# Side-chain recognition in a minibinder for MutS

The target was the bacterial DNA mismatch repair protein MutS, possibly a single domain of it.

Target sequence: MKNEPLQIPIEDELDLHTYKPAEVRELLSEYLNACRERKFSSVRIIHGKGAGTLKRKVHSVLAKLKKIKSFHSAGRQEGGWGAIIVYLEK

Starting binder sequence: DIEFIFRFDFDPENMSLEELREAFAVLIQIYSKYEKKGLLSKKERARILKLIKELRAELKKKEQ

Predicted starting complex, target first:
Amino acid sequence: MKNEPLQIPIEDELDLHTYKPAEVRELLSEYLNACRERKFSSVRIIHGKGAGTLKRKVHSVLAKLKKIKSFHSAGRQEGGWGAIIVYLEK
Amino acid sequence: DIEFIFRFDFDPENMSLEELREAFAVLIQIYSKYEKKGLLSKKERARILKLIKELRAELKKKEQ
């Protein structure tokens, strides 16, 4: 079936730990564009609790992206230490 | 079940920007979930990553 949209909904959470840090900028940028189109106000980006390389890359990318209202590392009540909460501009 | 993805015949050049963004977001979510669980064969992994790359390339063209 050609050009038919996938029937799986976009979730407001993306786990990046299976991807290389070099891929993060483009993956995250396009994922967040899709989330804005779905009118999500915030999303949770999982980067893991390891050595911090992916976390630092995610922070660096988020600081440079447009249409980001704010972001912060998740607290315990927000899903834990291996994630960043991102608040999106419309 | 990821088999529906492999039956879907993507034509990125004829997809709208919104369709491309949604397909891309869904595929990167699916890849992460299945890869984390070890549920992707070598062929399936290669196919999904290729689709992601193709969608990303077309997104870059349409967003310029």
């Amino acid at each position: 079936m050609k050009n038919e949209p996938l029937q799986i909904p976009i979730e407001d959470e993306l786990d990046l730990h299976t991807y290389k840090p070099a891929e993060v900028r483009e993956l995250l940028s396009e994922y967040l564009n899709a989330c804005r189109e779905r009118k999500f106000s915030s999303v949770r980006i999982i980067h893991g609790k390891g050595a911090g390389t992916l976390k630092r890359k995610v922070h660096s990318v988020l600081a440079k992206l447009k249409k980001i209202k704010s972001f912060h590392s998740a607290g315990r009540q927000e899903g834990g230490w291996g994630a960043i909460i991102v608040y999106l501009e419309k | 079940d990821i088999e529906f993805i492999f039956r879907f015949d993507f034509d990125p050049e004829n997809m709208s920007l919104e369709e491309l963004r949604e397909a891309f977001a869904v595929l990167i979510q699916i890849y992460s979930k299945y890869e984390k669980k070890g549920l992707l064969s070598k062929k399936e992994r290669a196919r999904i990553l290729k689709l992601i790359k193709e969608l990303r390339a077309e997104l870059k063209k349409k967003e310029q």

All structures, and all gains, losses and neutral effects described here, were computed rather than measured.

## 1. R56→M

R56, in the binder's third helix, lay against target E26 and formed a salt bridge with it. With R56→M, predicted binding improved greatly, and this mutant became the baseline. Methionine gave up the bridge but rested on both target E26 and E30. Its flexible, nonpolar chain probably suited the hydrocarbon stems of these glutamates.

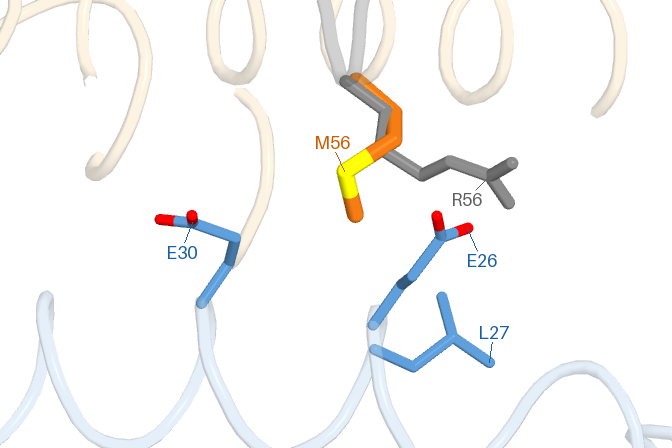
R56→M beside target E26, L27 and E30, with the old side chain gray, the new one orange and target residues blue. Only one of the repeated predictions is pictured each time, with dashes for its possible hydrogen bonds; the text counts only contacts that most of the models share.

## 2. R21→K and Q29→V

In the binder's second helix, R21 formed salt bridges with target E30 and E37 and touched N33 and A34. Binder Q29 contacted target I10, E11 and Y31 and hydrogen-bonded to the E11 backbone. Predicted binding deteriorated sharply against the baseline. No reliable pose emerged. Valine lacks glutamine's hydrogen-bonding amide and lysine lacks arginine's broad charged group, so either could have been responsible.

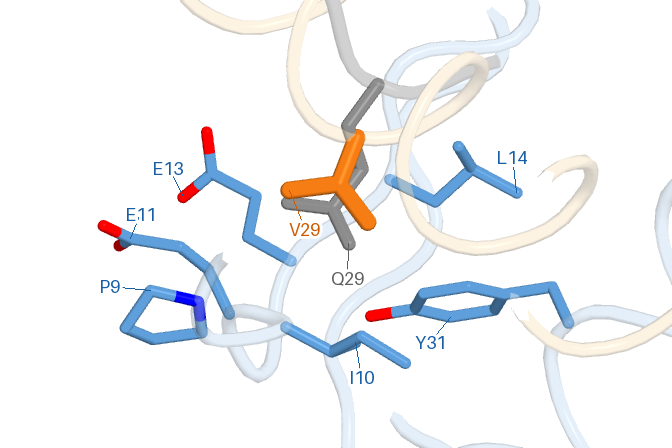
Q29→V near target I10, E11 and Y31.

## 3. E19→D and K60→E

Binder E19 only grazed target N3 and P5, whereas K60, in the third helix, paired with target E26. The predicted consequence was weaker binding. Binder D19 made no lasting contact, and E60 placed a negative charge beside target E26. Replacing attraction with repulsion was the likelier cause.

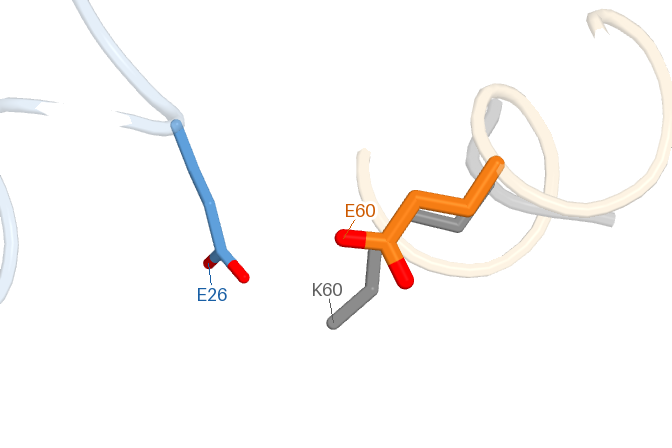
K60→E beside target E26.

## 4. I28→N

I28, midway along the binder's second helix, nestled against target L14, Y19 and Y31, with a backbone hydrogen bond to Y19. Given I28→N, binding was expected to be greatly diminished. The mutant could not be placed with confidence, probably because a polar amide was a poor match for this hydrophobic patch.

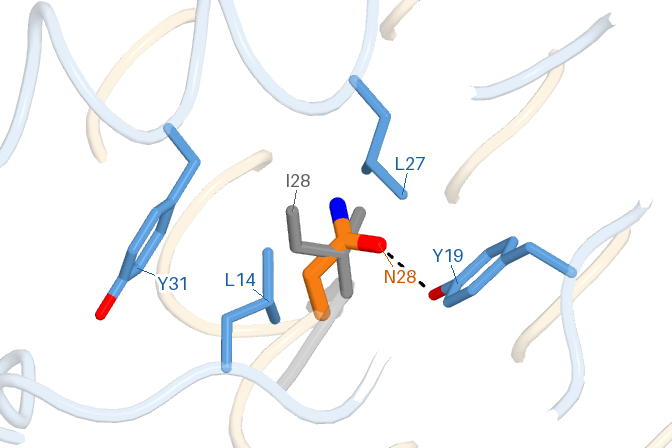
I28→N among target L14, Y19, L27 and Y31.

## 5. S32→G

One turn further along, binder S32 touched target D15 and hydrogen-bonded to its backbone. For this binder, S32→G hindered predicted binding. Glycine merely brushed target D15 and T18. The missing hydroxyl offered one explanation, and glycine's tendency to loosen helices another.

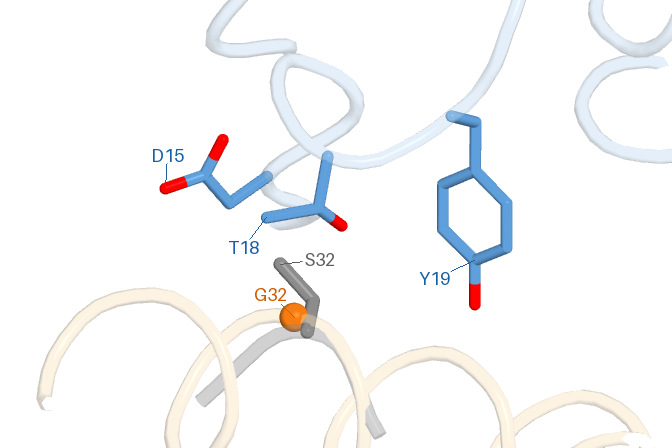
S32→G near target D15, T18 and Y19.

## 6. S32→H and M56→G

These mutations replaced the binder's hydrogen-bonding partner for the target D15 backbone and the methionine covering target E26 and E30. With both, predicted binding weakened severely. No dependable complex was obtained. Histidine may have crowded the serine site, while glycine removed the methionine's packing surface, but the two effects could not be separated.

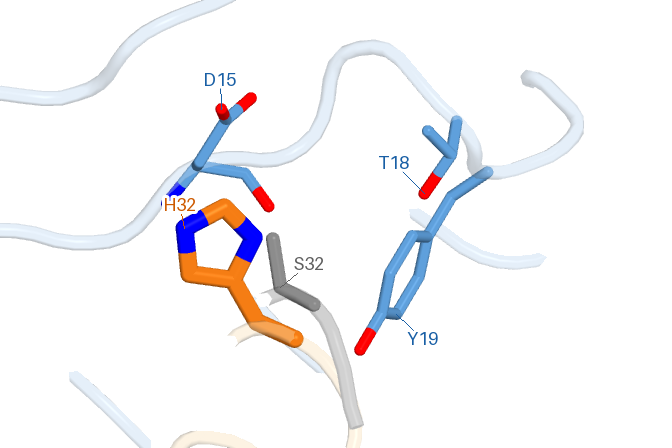
S32→H near target D15, T18 and Y19.

## 7. R21→H and E63→I

Binder R21 bridged to target E30 and E37, while E63, near the end of the third helix, sat close to the like-charged target E30. Modelled binding fell far below the baseline. The mutant's pose was uncertain. Histidine, shorter and mostly uncharged, probably could not replace arginine, although the isoleucine may also have contributed.

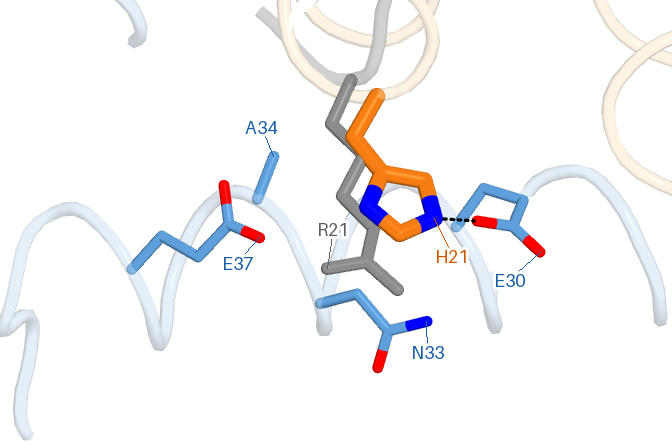
R21→H near target E30, N33, A34 and E37.

## 8. A25→V and E63→K

The small A25, in the binder's second helix, rested on target I10, and binder E63 faced target E30. The predicted result was worse binding. Valine added contacts with target E30, Y31 and A34, and lysine bridged to target E26 and E30, but binder I28 lost its backbone hydrogen bond to target Y19. The bulkier valine may have shifted the helix enough to outweigh the favorable charge pairing.

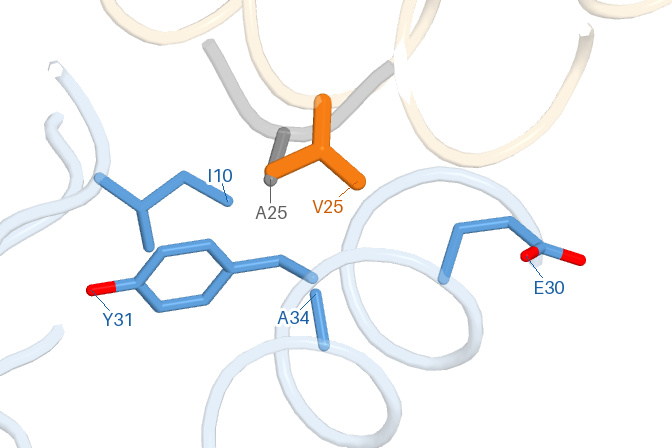
A25→V among target I10, E30, Y31 and A34.

## 9. E35→D and M56→E

E35, late in the binder's second helix, touched target T18, and binder M56 covered target E26 and E30. Given these mutations, much poorer binding was expected. Aspartate kept the T18 contact, but binder E56 brought its charge close to target E26, whose salt bridge with binder K60 disappeared. Repulsion at this acidic surface probably accounted for much of the loss.

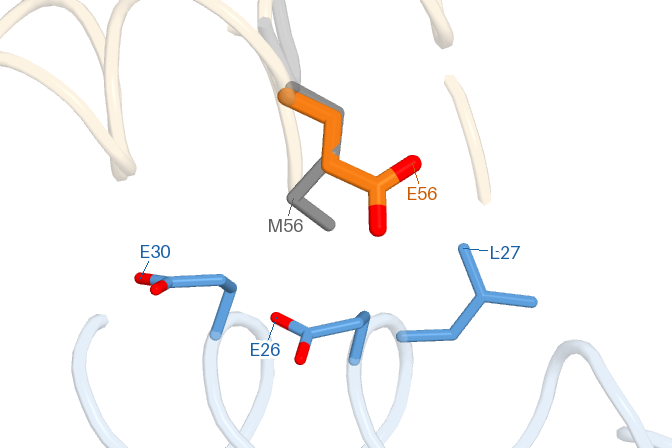
M56→E beside target E26, L27 and E30.

## 10. I28→M and L59→F

Binder I28 occupied the patch formed by target L14, Y19 and Y31, while L59, in the third helix, leaned on target E30. Together, the mutations were roughly neutral for predicted binding, and the baseline was kept. Methionine preserved the isoleucine's contacts and also reached target L27, while phenylalanine stayed on target E30. Both sites apparently tolerated another hydrophobic shape.

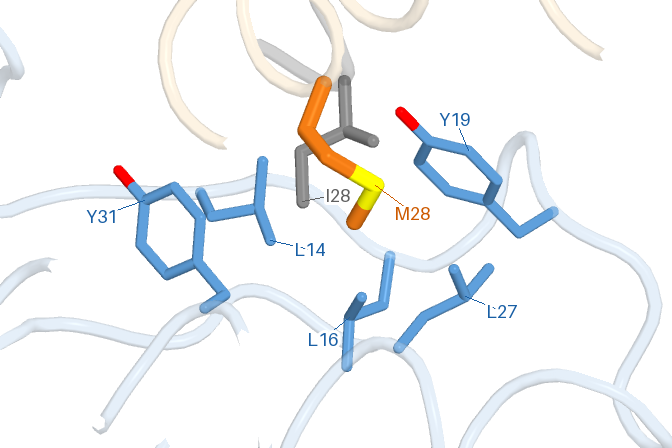
I28→M among target L14, Y19, L27 and Y31.

## 11. E35→L

Binder E35 lay against target T18. With E35→L, predicted binding weakened. Leucine retained that contact, and binder S32 even gained a hydrogen bond to target T18, so the contacts did not explain the decline.

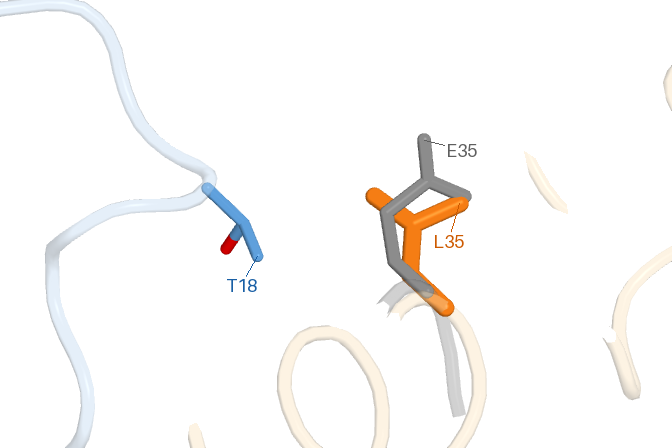
E35→L beside target T18.

## 12. F24→Y and E63→R

F24, in the binder's second helix, lay across target L27 and E30, and binder E63 still faced the negative charge of target E30. Predicted binding improved over the baseline, and both mutations were carried forward. Tyrosine kept the ring's contacts, while arginine formed salt bridges with target E26 and E30. The charge reversal was a plausible source of the gain, though it was not tested alone. Lysine had made the same bridges in mutant 8, where A25→V may have masked their benefit.

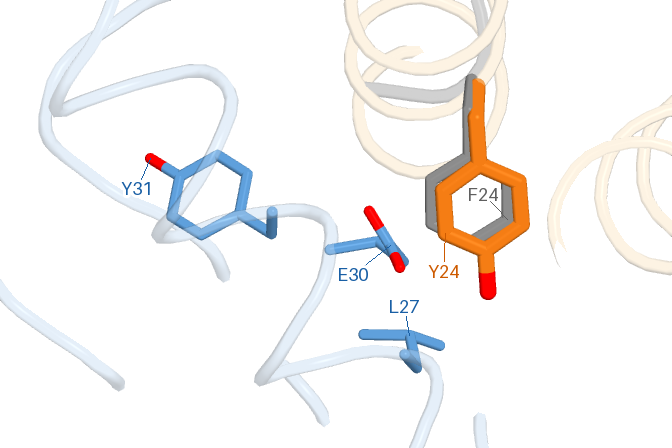
F24→Y beside target L27, E30 and Y31.

## 13. A23→T and K60→R

A23, in the binder's second helix, had no persistent target contact, while binder K60 paired with target E26. The predicted effect was stronger binding, and this mutant became the baseline. Threonine likewise made no steady contact, whereas arginine kept the bridge and also packed against target E26. That closer fit may have helped, although an indirect effect of threonine remained possible.

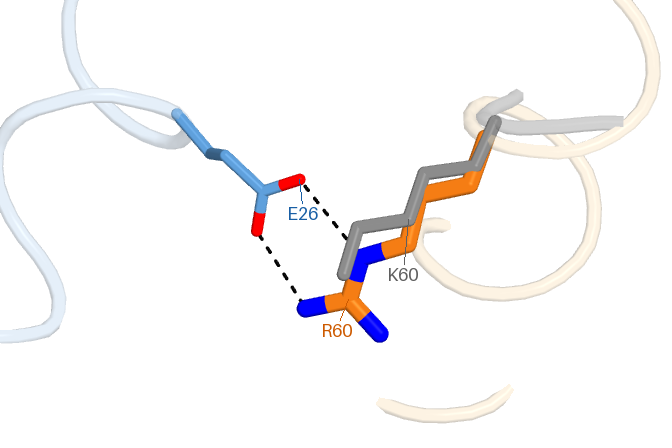
K60→R beside target E26.

## 14. E22→V and I52→Y

E22, in the binder's second helix, touched target I10 and lay near the like-charged target E37. I52, in the third helix, scarcely reached target Y19. Given this pair, binding was expected to be greatly reduced. Valine contacted target I10 and R38, tyrosine hydrogen-bonded to target E23, and binder Y31 lost touch with target T18. These modest shifts did not account for so large a decline.

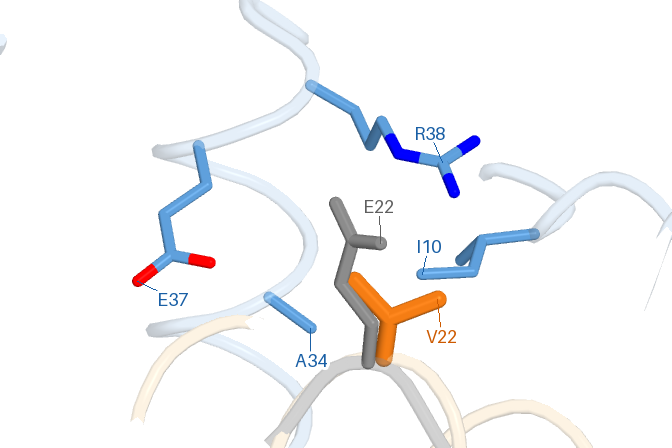
E22→V near target I10, A34, E37 and R38.

## 15. A25→W

Binder A25 presented only a methyl group to target I10. For this binder, A25→W severely hindered predicted binding. No convincing pose was found. The large indole probably could not fit where the helix approached the target so closely, consistent with the suspected crowding by valine in mutant 8.

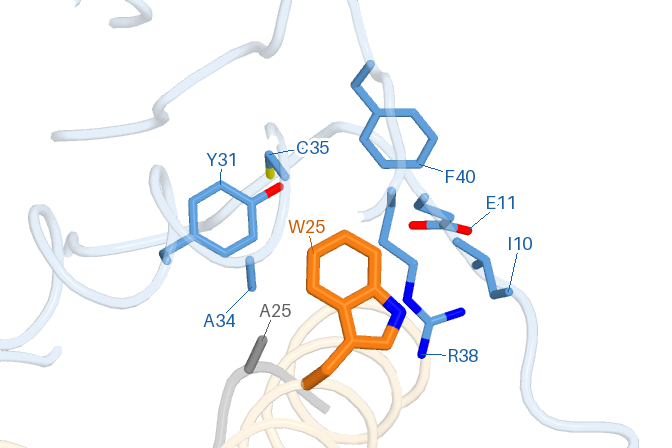
A25→W among target I10, Y31, A34 and R38.

## 16. V26→L and K33→R

In the binder's second helix, V26 touched target I8, and K33 formed a salt bridge with target E11. With both mutations, predicted binding held about steady, and neither was retained. Leucine extended to target I10 as binder E22 lost that contact, and arginine preserved the bridge. These conservative exchanges apparently left the chemistry much as it was.

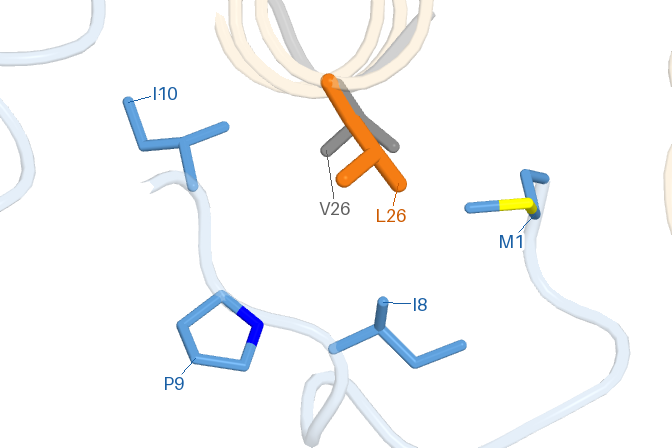
V26→L beside target I8, P9 and I10.

## The resulting design

Mutant 13 was the best overall, carrying A23→T, F24→Y, R56→M, K60→R and E63→R. Its predicted binding was far better than that of the starting design, and its interface was modelled with confidence.

Final binder sequence: DIEFIFRFDFDPENMSLEELRETYAVLIQIYSKYEKKGLLSKKERARILKLIKELMAELRKKRQ

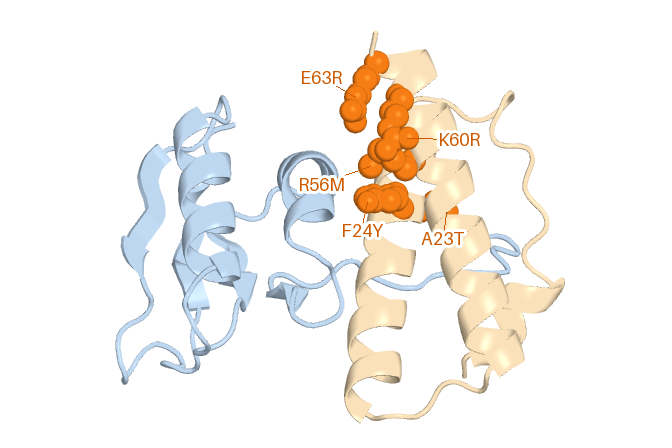
The final complex, with the target pale blue, the binder pale orange and side chains differing from the start as orange spheres.

## What the target asked of a binder

Along the binder's second helix, the predictions favored a hydrophobic residue at position 28 against target L14, Y19 and Y31, a small alanine at 25 against target I10, and serine at 32 for the target D15 backbone. An aromatic ring at 24 and a positive charge at 33 were present throughout. R21 and Q29 appeared worth keeping, though they were changed only in double mutants, and glutamate fared best at 35 for unclear reasons.

On the third helix, the predictions favored meeting target E26 and E30 with both nonpolar packing and opposite charge: methionine at 56, a hydrophobic residue at 59, and arginines at 60 and 63. They argued against acidic residues facing these glutamates, bulk at 25, a polar amide at 28 and glycine at 32.